Designing a minibinder against a Nocardioides sigma-E family RNA polymerase sigma-70 factor

Target sequence: MDENGHDDFTAYASGRWASLVRAAVLLGCSHADAEDAAQAALVKTWAHWGRVRQPAEPDAYVYRIMVNDLSTSRRRRWWGEKPTAVLPDRTQRDRTGDVDLRRAVVAALGQLPVEQQQVLVLRFVADLSERATAEVLGVALGTVKSRTSRGIAALDPADFAAYVEDDL

Starting minibinder: MKEETKKEWRKIVRKLIKKFRRKSSGGSGETPEIIKRIEKRADSAKDYTDYVAIVLYVFSLLS

Every structure and outcome here reflects a computer model's view of the interface, and none was measured in a laboratory.

Design 1. The edits K19E, in the binder's helix 1, and V52I, in its helix 3, together decreased predicted affinity. K19 had lain at the edge of target L101 and Y163, while V52 had rested on target I152. The edited binder could not be placed reliably. Reversing a charge near target D98 may have caused repulsion, but the two edits were not separated. The starting sequence remained the working design.

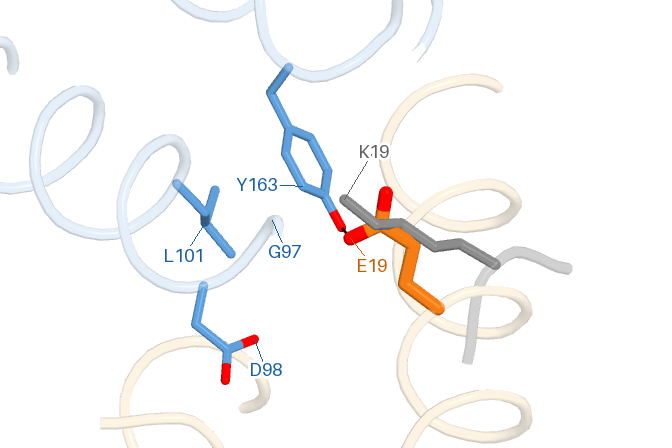
K19E beside target D98, L101 and Y163, with the old side chain in gray, the new one in orange and target residues in blue. Throughout, dashed lines are the polar contacts of just the one model drawn; the text counts only contacts that most of the models share.

Design 2. With I12F, in helix 1, the binder ranked lower. I12 had fitted against target P157, F160, A161 and V164, a largely nonpolar patch. Phenylalanine kept the nonpolar character, yet no convincing complex emerged. Its rigid ring was probably too large for the space, and I12 stayed.

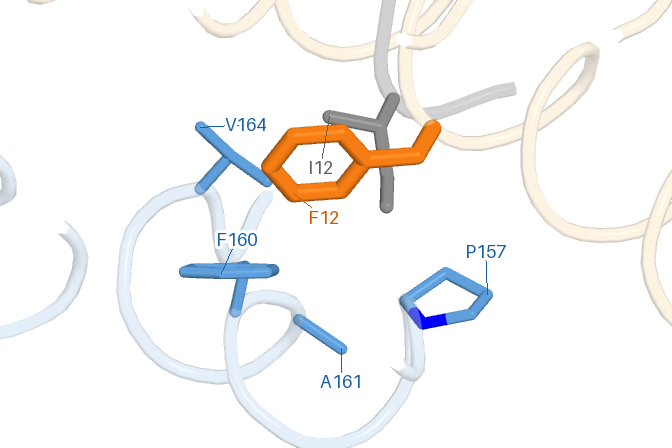
I12F with target P157, F160, A161 and V164.

Design 3. Predicted affinity increased with A53G, in helix 3. The alanine methyl group had pressed against target F124, which glycine only grazed. Glycine usually destabilizes a helix, so the gain was not an obvious one. Removing the methyl may have relieved crowding and let the helix settle more comfortably against the target. This became the working design.

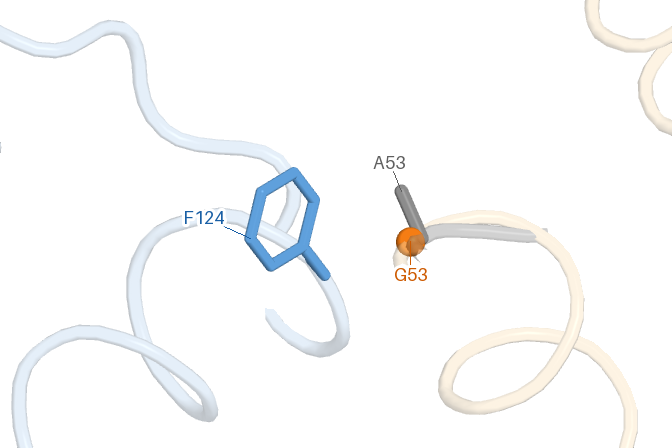
A53G next to target F124.

Design 4. K19R, in helix 1, left predicted affinity essentially unchanged. In the working design, the lysine had donated a hydrogen bond to the backbone of target Y163. Arginine formed a salt bridge with target D98 instead. One polar interaction had apparently been traded for another of similar value, and lysine was retained.

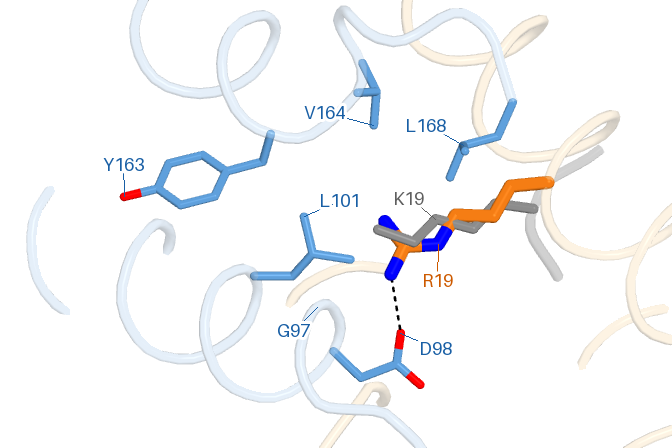
K19R with target D98, L101, Y163 and V164.

Design 5. Combining L16F in helix 1 with F59L in helix 3 sharply decreased predicted affinity. L16 had touched target V164, and F59 had lain across a broad hydrophobic surface made of target L101, A104, V105, F160, Y163 and V164. After the edits, the binding arrangement was uncertain. Leucine may have underfilled the space left by F59, or the new ring at 16 may have crowded its neighbors. Neither edit was kept.

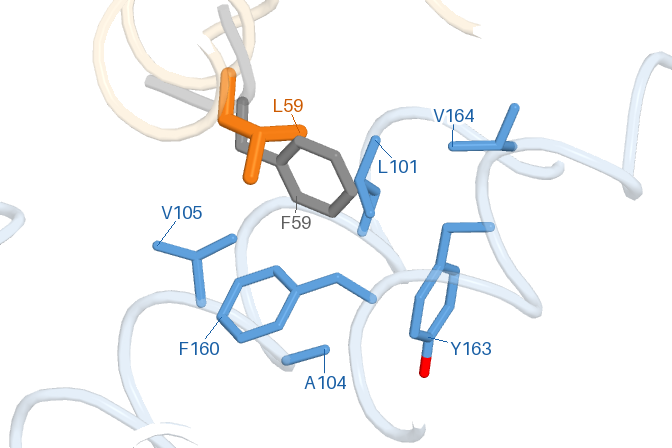
F59L among target L101, A104, V105, F160, Y163 and V164.

Design 6. The pair V52I and L62A, both in helix 3, ranked about level with the working design. Isoleucine preserved the contact with target I152, and the smaller alanine still met target L101 while also touching target D98. Both edits seemed tolerable, unless their effects canceled, but neither was adopted. This tolerance of V52I made K19E the likelier cause of the loss in design 1.

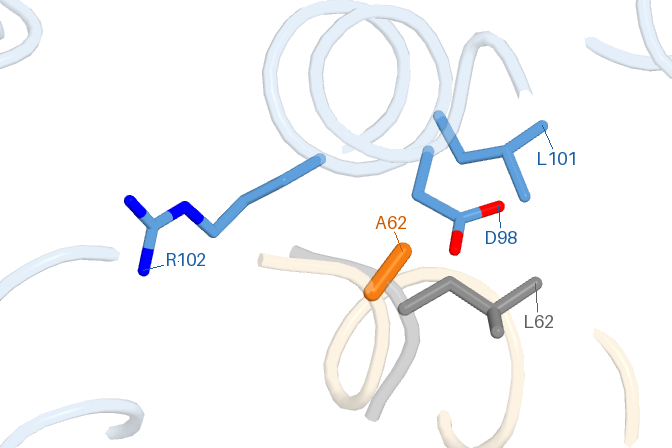
L62A near target D98, L101 and R102.

Design 7. V52D, in helix 3, ranked far lower. Valine had made a nonpolar contact with target I152, whereas the aspartate version had no dependable placement on the target. A carboxylate is costly to strip of water, and an isoleucine offers no charge or hydrogen bond in return. That mismatch probably explained the loss, and V52 stayed.

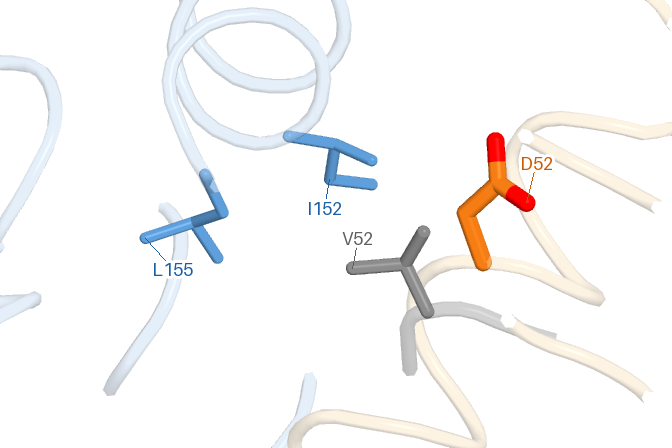
V52D facing target I152 and L155.

Design 8. Shortening the helix 1 side chain with I12A greatly decreased predicted affinity. Alanine made no consistent contact with the target, where isoleucine had reached P157, F160, A161 and V164. Taken with design 2, this suggested a site with a preferred size: a methyl group was too little and an aromatic ring too much. The edit was dropped.

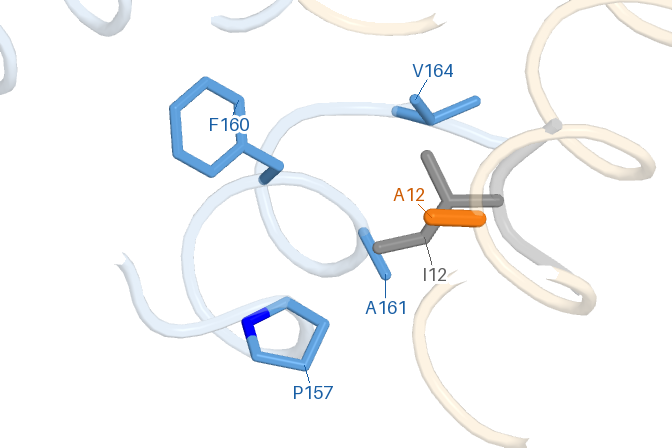
I12A with target P157, F160, A161 and V164.

Design 9. A large decrease in predicted affinity followed V55K, in helix 3. Valine had sat against the ring of target F160, and with lysine the complex could no longer be modeled with confidence. As at position 52, the likely problem was a charged group forced into a hydrophobic contact. The working design was unchanged.

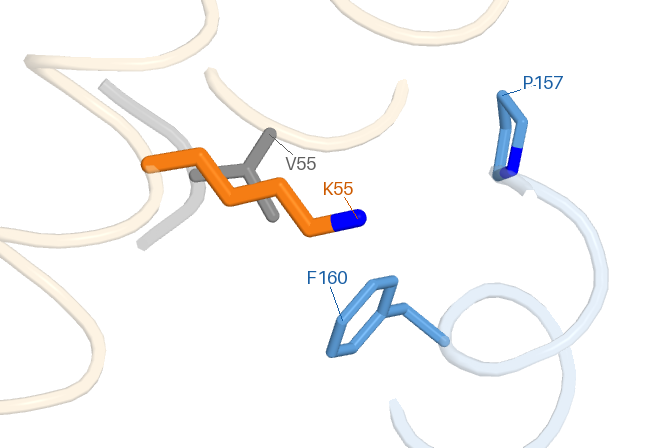
V55K near target P157 and F160.

Design 10. I12L, in helix 1, made no appreciable difference to the ranking. Leucine held on to target F160 and A161 but lost target P157 and V164, while binder M1 picked up a contact with target I152. Leucine is an isomer of isoleucine, so the result fitted the idea that this site needed a medium aliphatic group and was less particular about branching. I12 was kept.

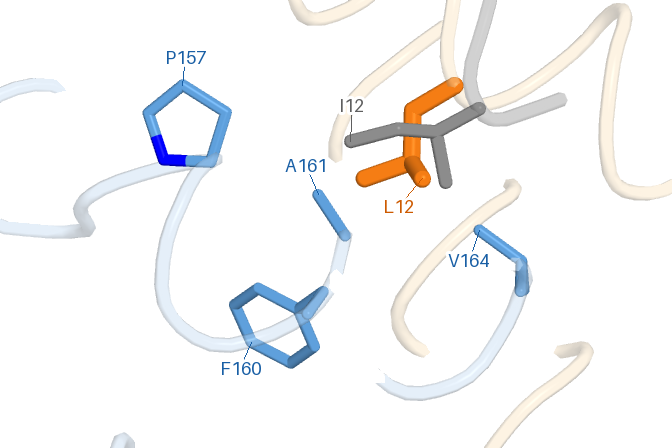
I12L against target P157, F160, A161 and V164.

Design 11. The edit V55F, in helix 3, increased predicted affinity. Valine had reached only target F160, but the ring extended to target L101 and V105 as well, probably filling hydrophobic space that had been left open. The surrounding interface shifted too. Binder K19 gained a salt bridge with target D98, binder F59 met target R102, and binder S60 gained a backbone hydrogen bond with target R22. In exchange, binder W9, I12 and L16 lost their contacts with target D156, F160 and V164, respectively. V55F joined A53G in the working design.

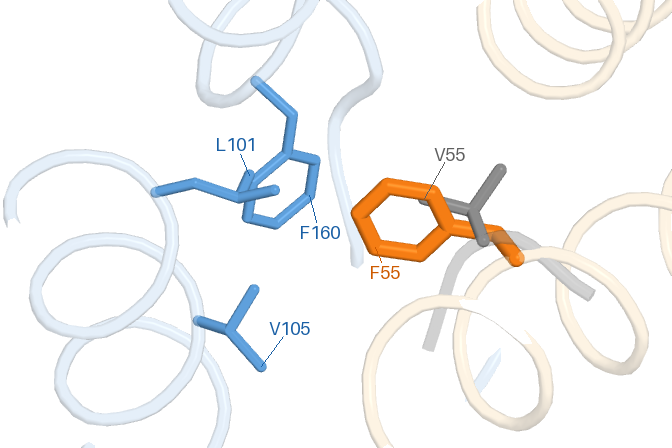
V55F with target L101, V105 and F160.

Design 12. With V52Y, in helix 3, the binder ranked much lower. Tyrosine kept the contact with target I152 and added target L120, F124 and L155, while binder S60 came to rest against target R22. Touching more of the target was therefore no guarantee of a better fit. The bulky ring may have wedged the surfaces apart or buried its hydroxyl without a partner. Valine remained.

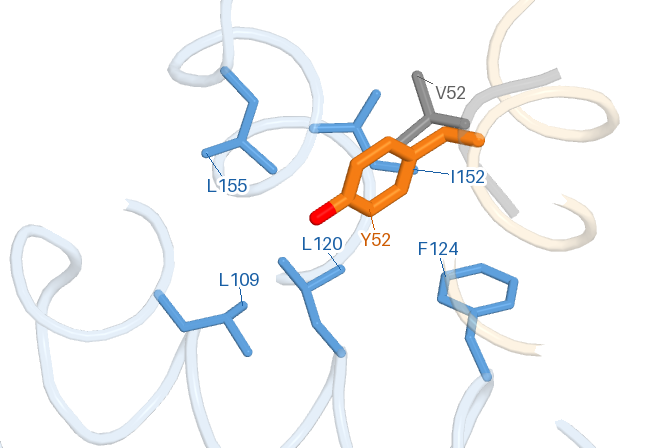
V52Y among target L120, F124, I152 and L155.

Design 13. Predicted affinity decreased when L16M in helix 1 was paired with G53F in helix 3. Methionine made fuller contact with target L101 and V164, which leucine had only brushed. Phenylalanine lay against target F124, T148 and I152, where glycine had just skimmed F124. The added contacts did not account for the loss. Crowding at 53 would agree with design 3, although the methionine could not be ruled out. Both edits were discarded.

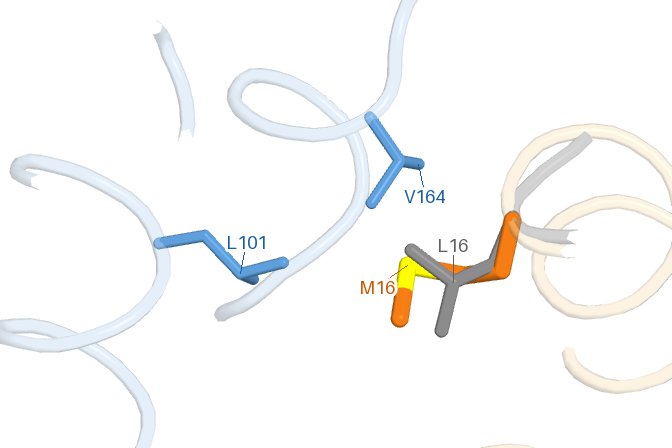
L16M beside target L101 and V164.

Design 14. T49W and S60D, both in helix 3, together decreased predicted affinity steeply. Tryptophan kept threonine's contact with target I152 and added target S149. Aspartate stayed against target V125 and replaced the backbone hydrogen bond to target R22 with a salt bridge to the same residue. Binder K19 also regained its hydrogen bond to the backbone of target Y163. These contacts looked favorable, so the cause was unclear; the bulk of tryptophan or a charge beside target V125 could have been responsible. Neither edit went forward.

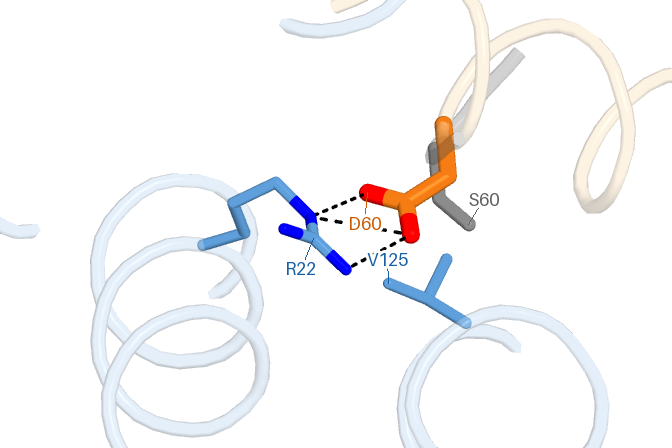
S60D with target R22 and V125.

Design 15. L61D, near the end of helix 3, ranked far lower. Leucine had made only glancing contact with target R22, and aspartate formed no lasting interaction despite that nearby positive charge. So small a change in contacts did not explain so large a loss. Aspartate is a poor helix former and is unfavorable near a helix's C-terminal end, so the cost may have arisen within the binder. L61 stayed.

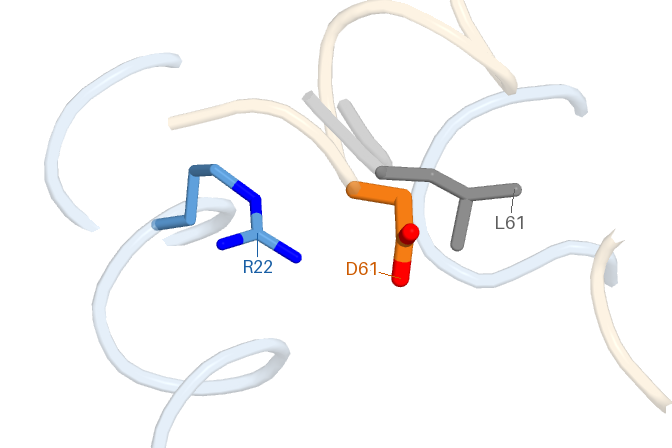
L61D near target R22.

Design 16. G53R, in helix 3, decreased predicted affinity. Arginine leaned on target F124 more than glycine had, but brought its positive charge close to target R123. Binder E8 also ended up near the like-charged target D156. Repulsion probably contributed, and the result again suggested that position 53 was best left without a side chain. Glycine was retained.

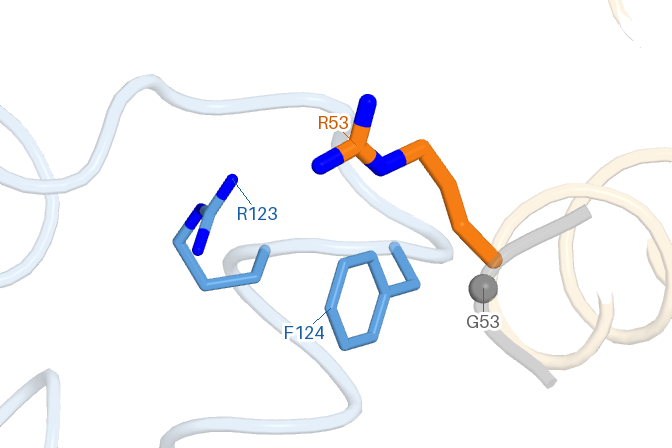
G53R beside target R123 and F124.

Design 17. The binder ranked lower with Y57A, in helix 3. Tyrosine had lain against target D127, whereas alanine only brushed target F124. The salt bridge between binder R41, in helix 2, and target D127 disappeared, as did the contact between binder I12 and target V164. The ring may thus have helped to position the binder beyond its own immediate contact. The edit was not kept.

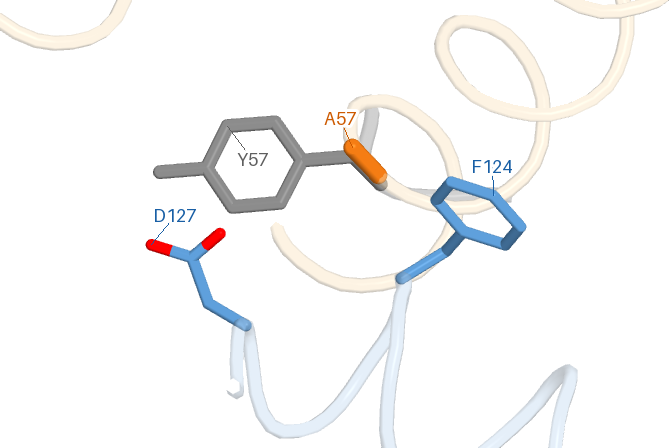
Y57A with target F124 and D127.

Design 18. Y57F in helix 3 and S63M at the binder's C-terminal tip together increased predicted affinity. Phenylalanine preserved the contact with target D127, suggesting that the ring mattered more than the hydroxyl. Serine had scarcely reached target R22, but methionine settled against target R22, V25 and L26 and gained a backbone hydrogen bond with target R102. A long, flexible, nonpolar side chain suited that patch and was the more obvious source of the gain, though neither edit was tested alone. Both entered the working design.

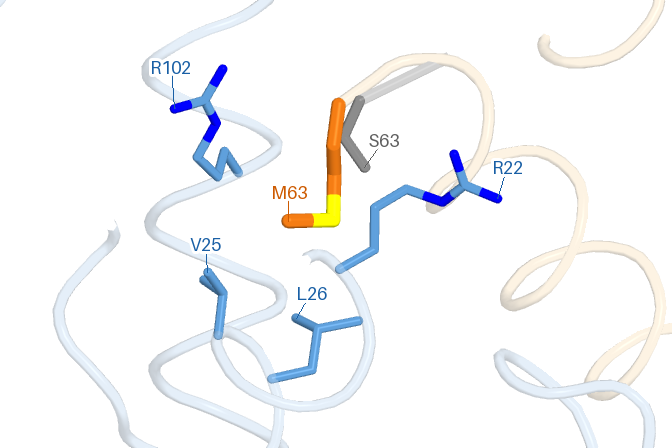
S63M with target R22, V25, L26 and R102.

Design 19. Predicted affinity held roughly steady with K15Q in helix 1 and L61Q in helix 3. Glutamine at 15 touched target V164 as lysine had, and glutamine at 61 stayed on the fringe of target R22. Both positions appeared to accept a neutral polar residue. This suggested that the loss in design 15 came from introducing aspartate more than from removing leucine. Neither edit was adopted.

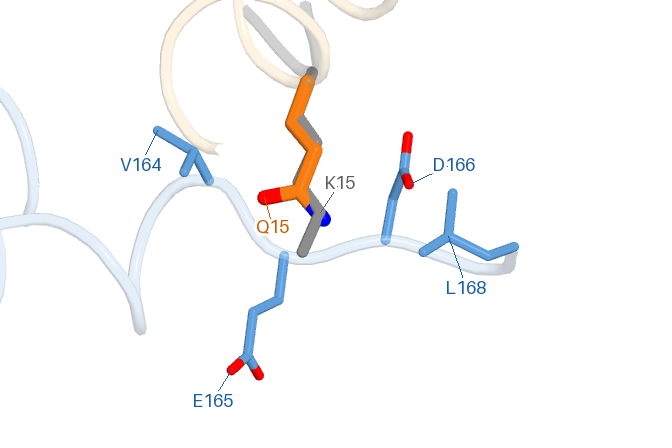
K15Q near target V164, E165 and D166.

Design 18 was the best overall. It carried A53G, V55F, Y57F and S63M, ranked far higher than the starting sequence, and had a confidently predicted interface.

Final minibinder: MKEETKKEWRKIVRKLIKKFRRKSSGGSGETPEIIKRIEKRADSAKDYTDYVGIFLFVFSLLM

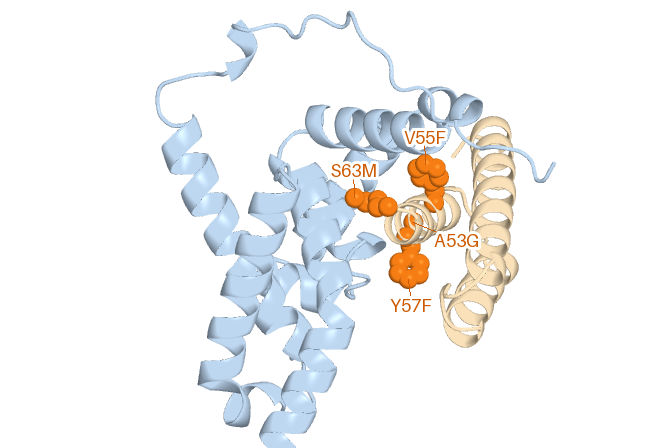
The final complex, with the target in pale blue, the binder in pale orange and the side chains that differ from the start as orange spheres.

For this target, the predictions favored a hydrophobic core with side chains sized to each site. On binder helix 3, they favored phenylalanine at 55, against target V105 and F160, alongside the original F59 on target L26, L101, R102 and V105. Position 52, facing target I152, suited valine or apparently isoleucine, and position 53, beside target F124, did best as glycine. An aromatic ring suited 57, next to target D127, and methionine at 63 appeared to extend the interface to target V25 and L26. On helix 1, position 12 needed a medium aliphatic residue, isoleucine or leucine, for the patch around target A161. Binder W9, Y48 and L56 also supplied nonpolar contacts but were never varied.

Around this core, the final model paired binder K19 and K23 with target D98, and binder R37 and R41 with target D127, consistent with a preference for basic residues at those edges. The predictions argued against aspartate at 52 or 61, lysine at 55, aromatic bulk at 12 or 52, arginine at 53, and trimming 12 or 57 to alanine. Glutamate at 19, phenylalanine at 53, and the pairs L16F with F59L and T49W with S60D were also disfavored, though only as part of combined edits.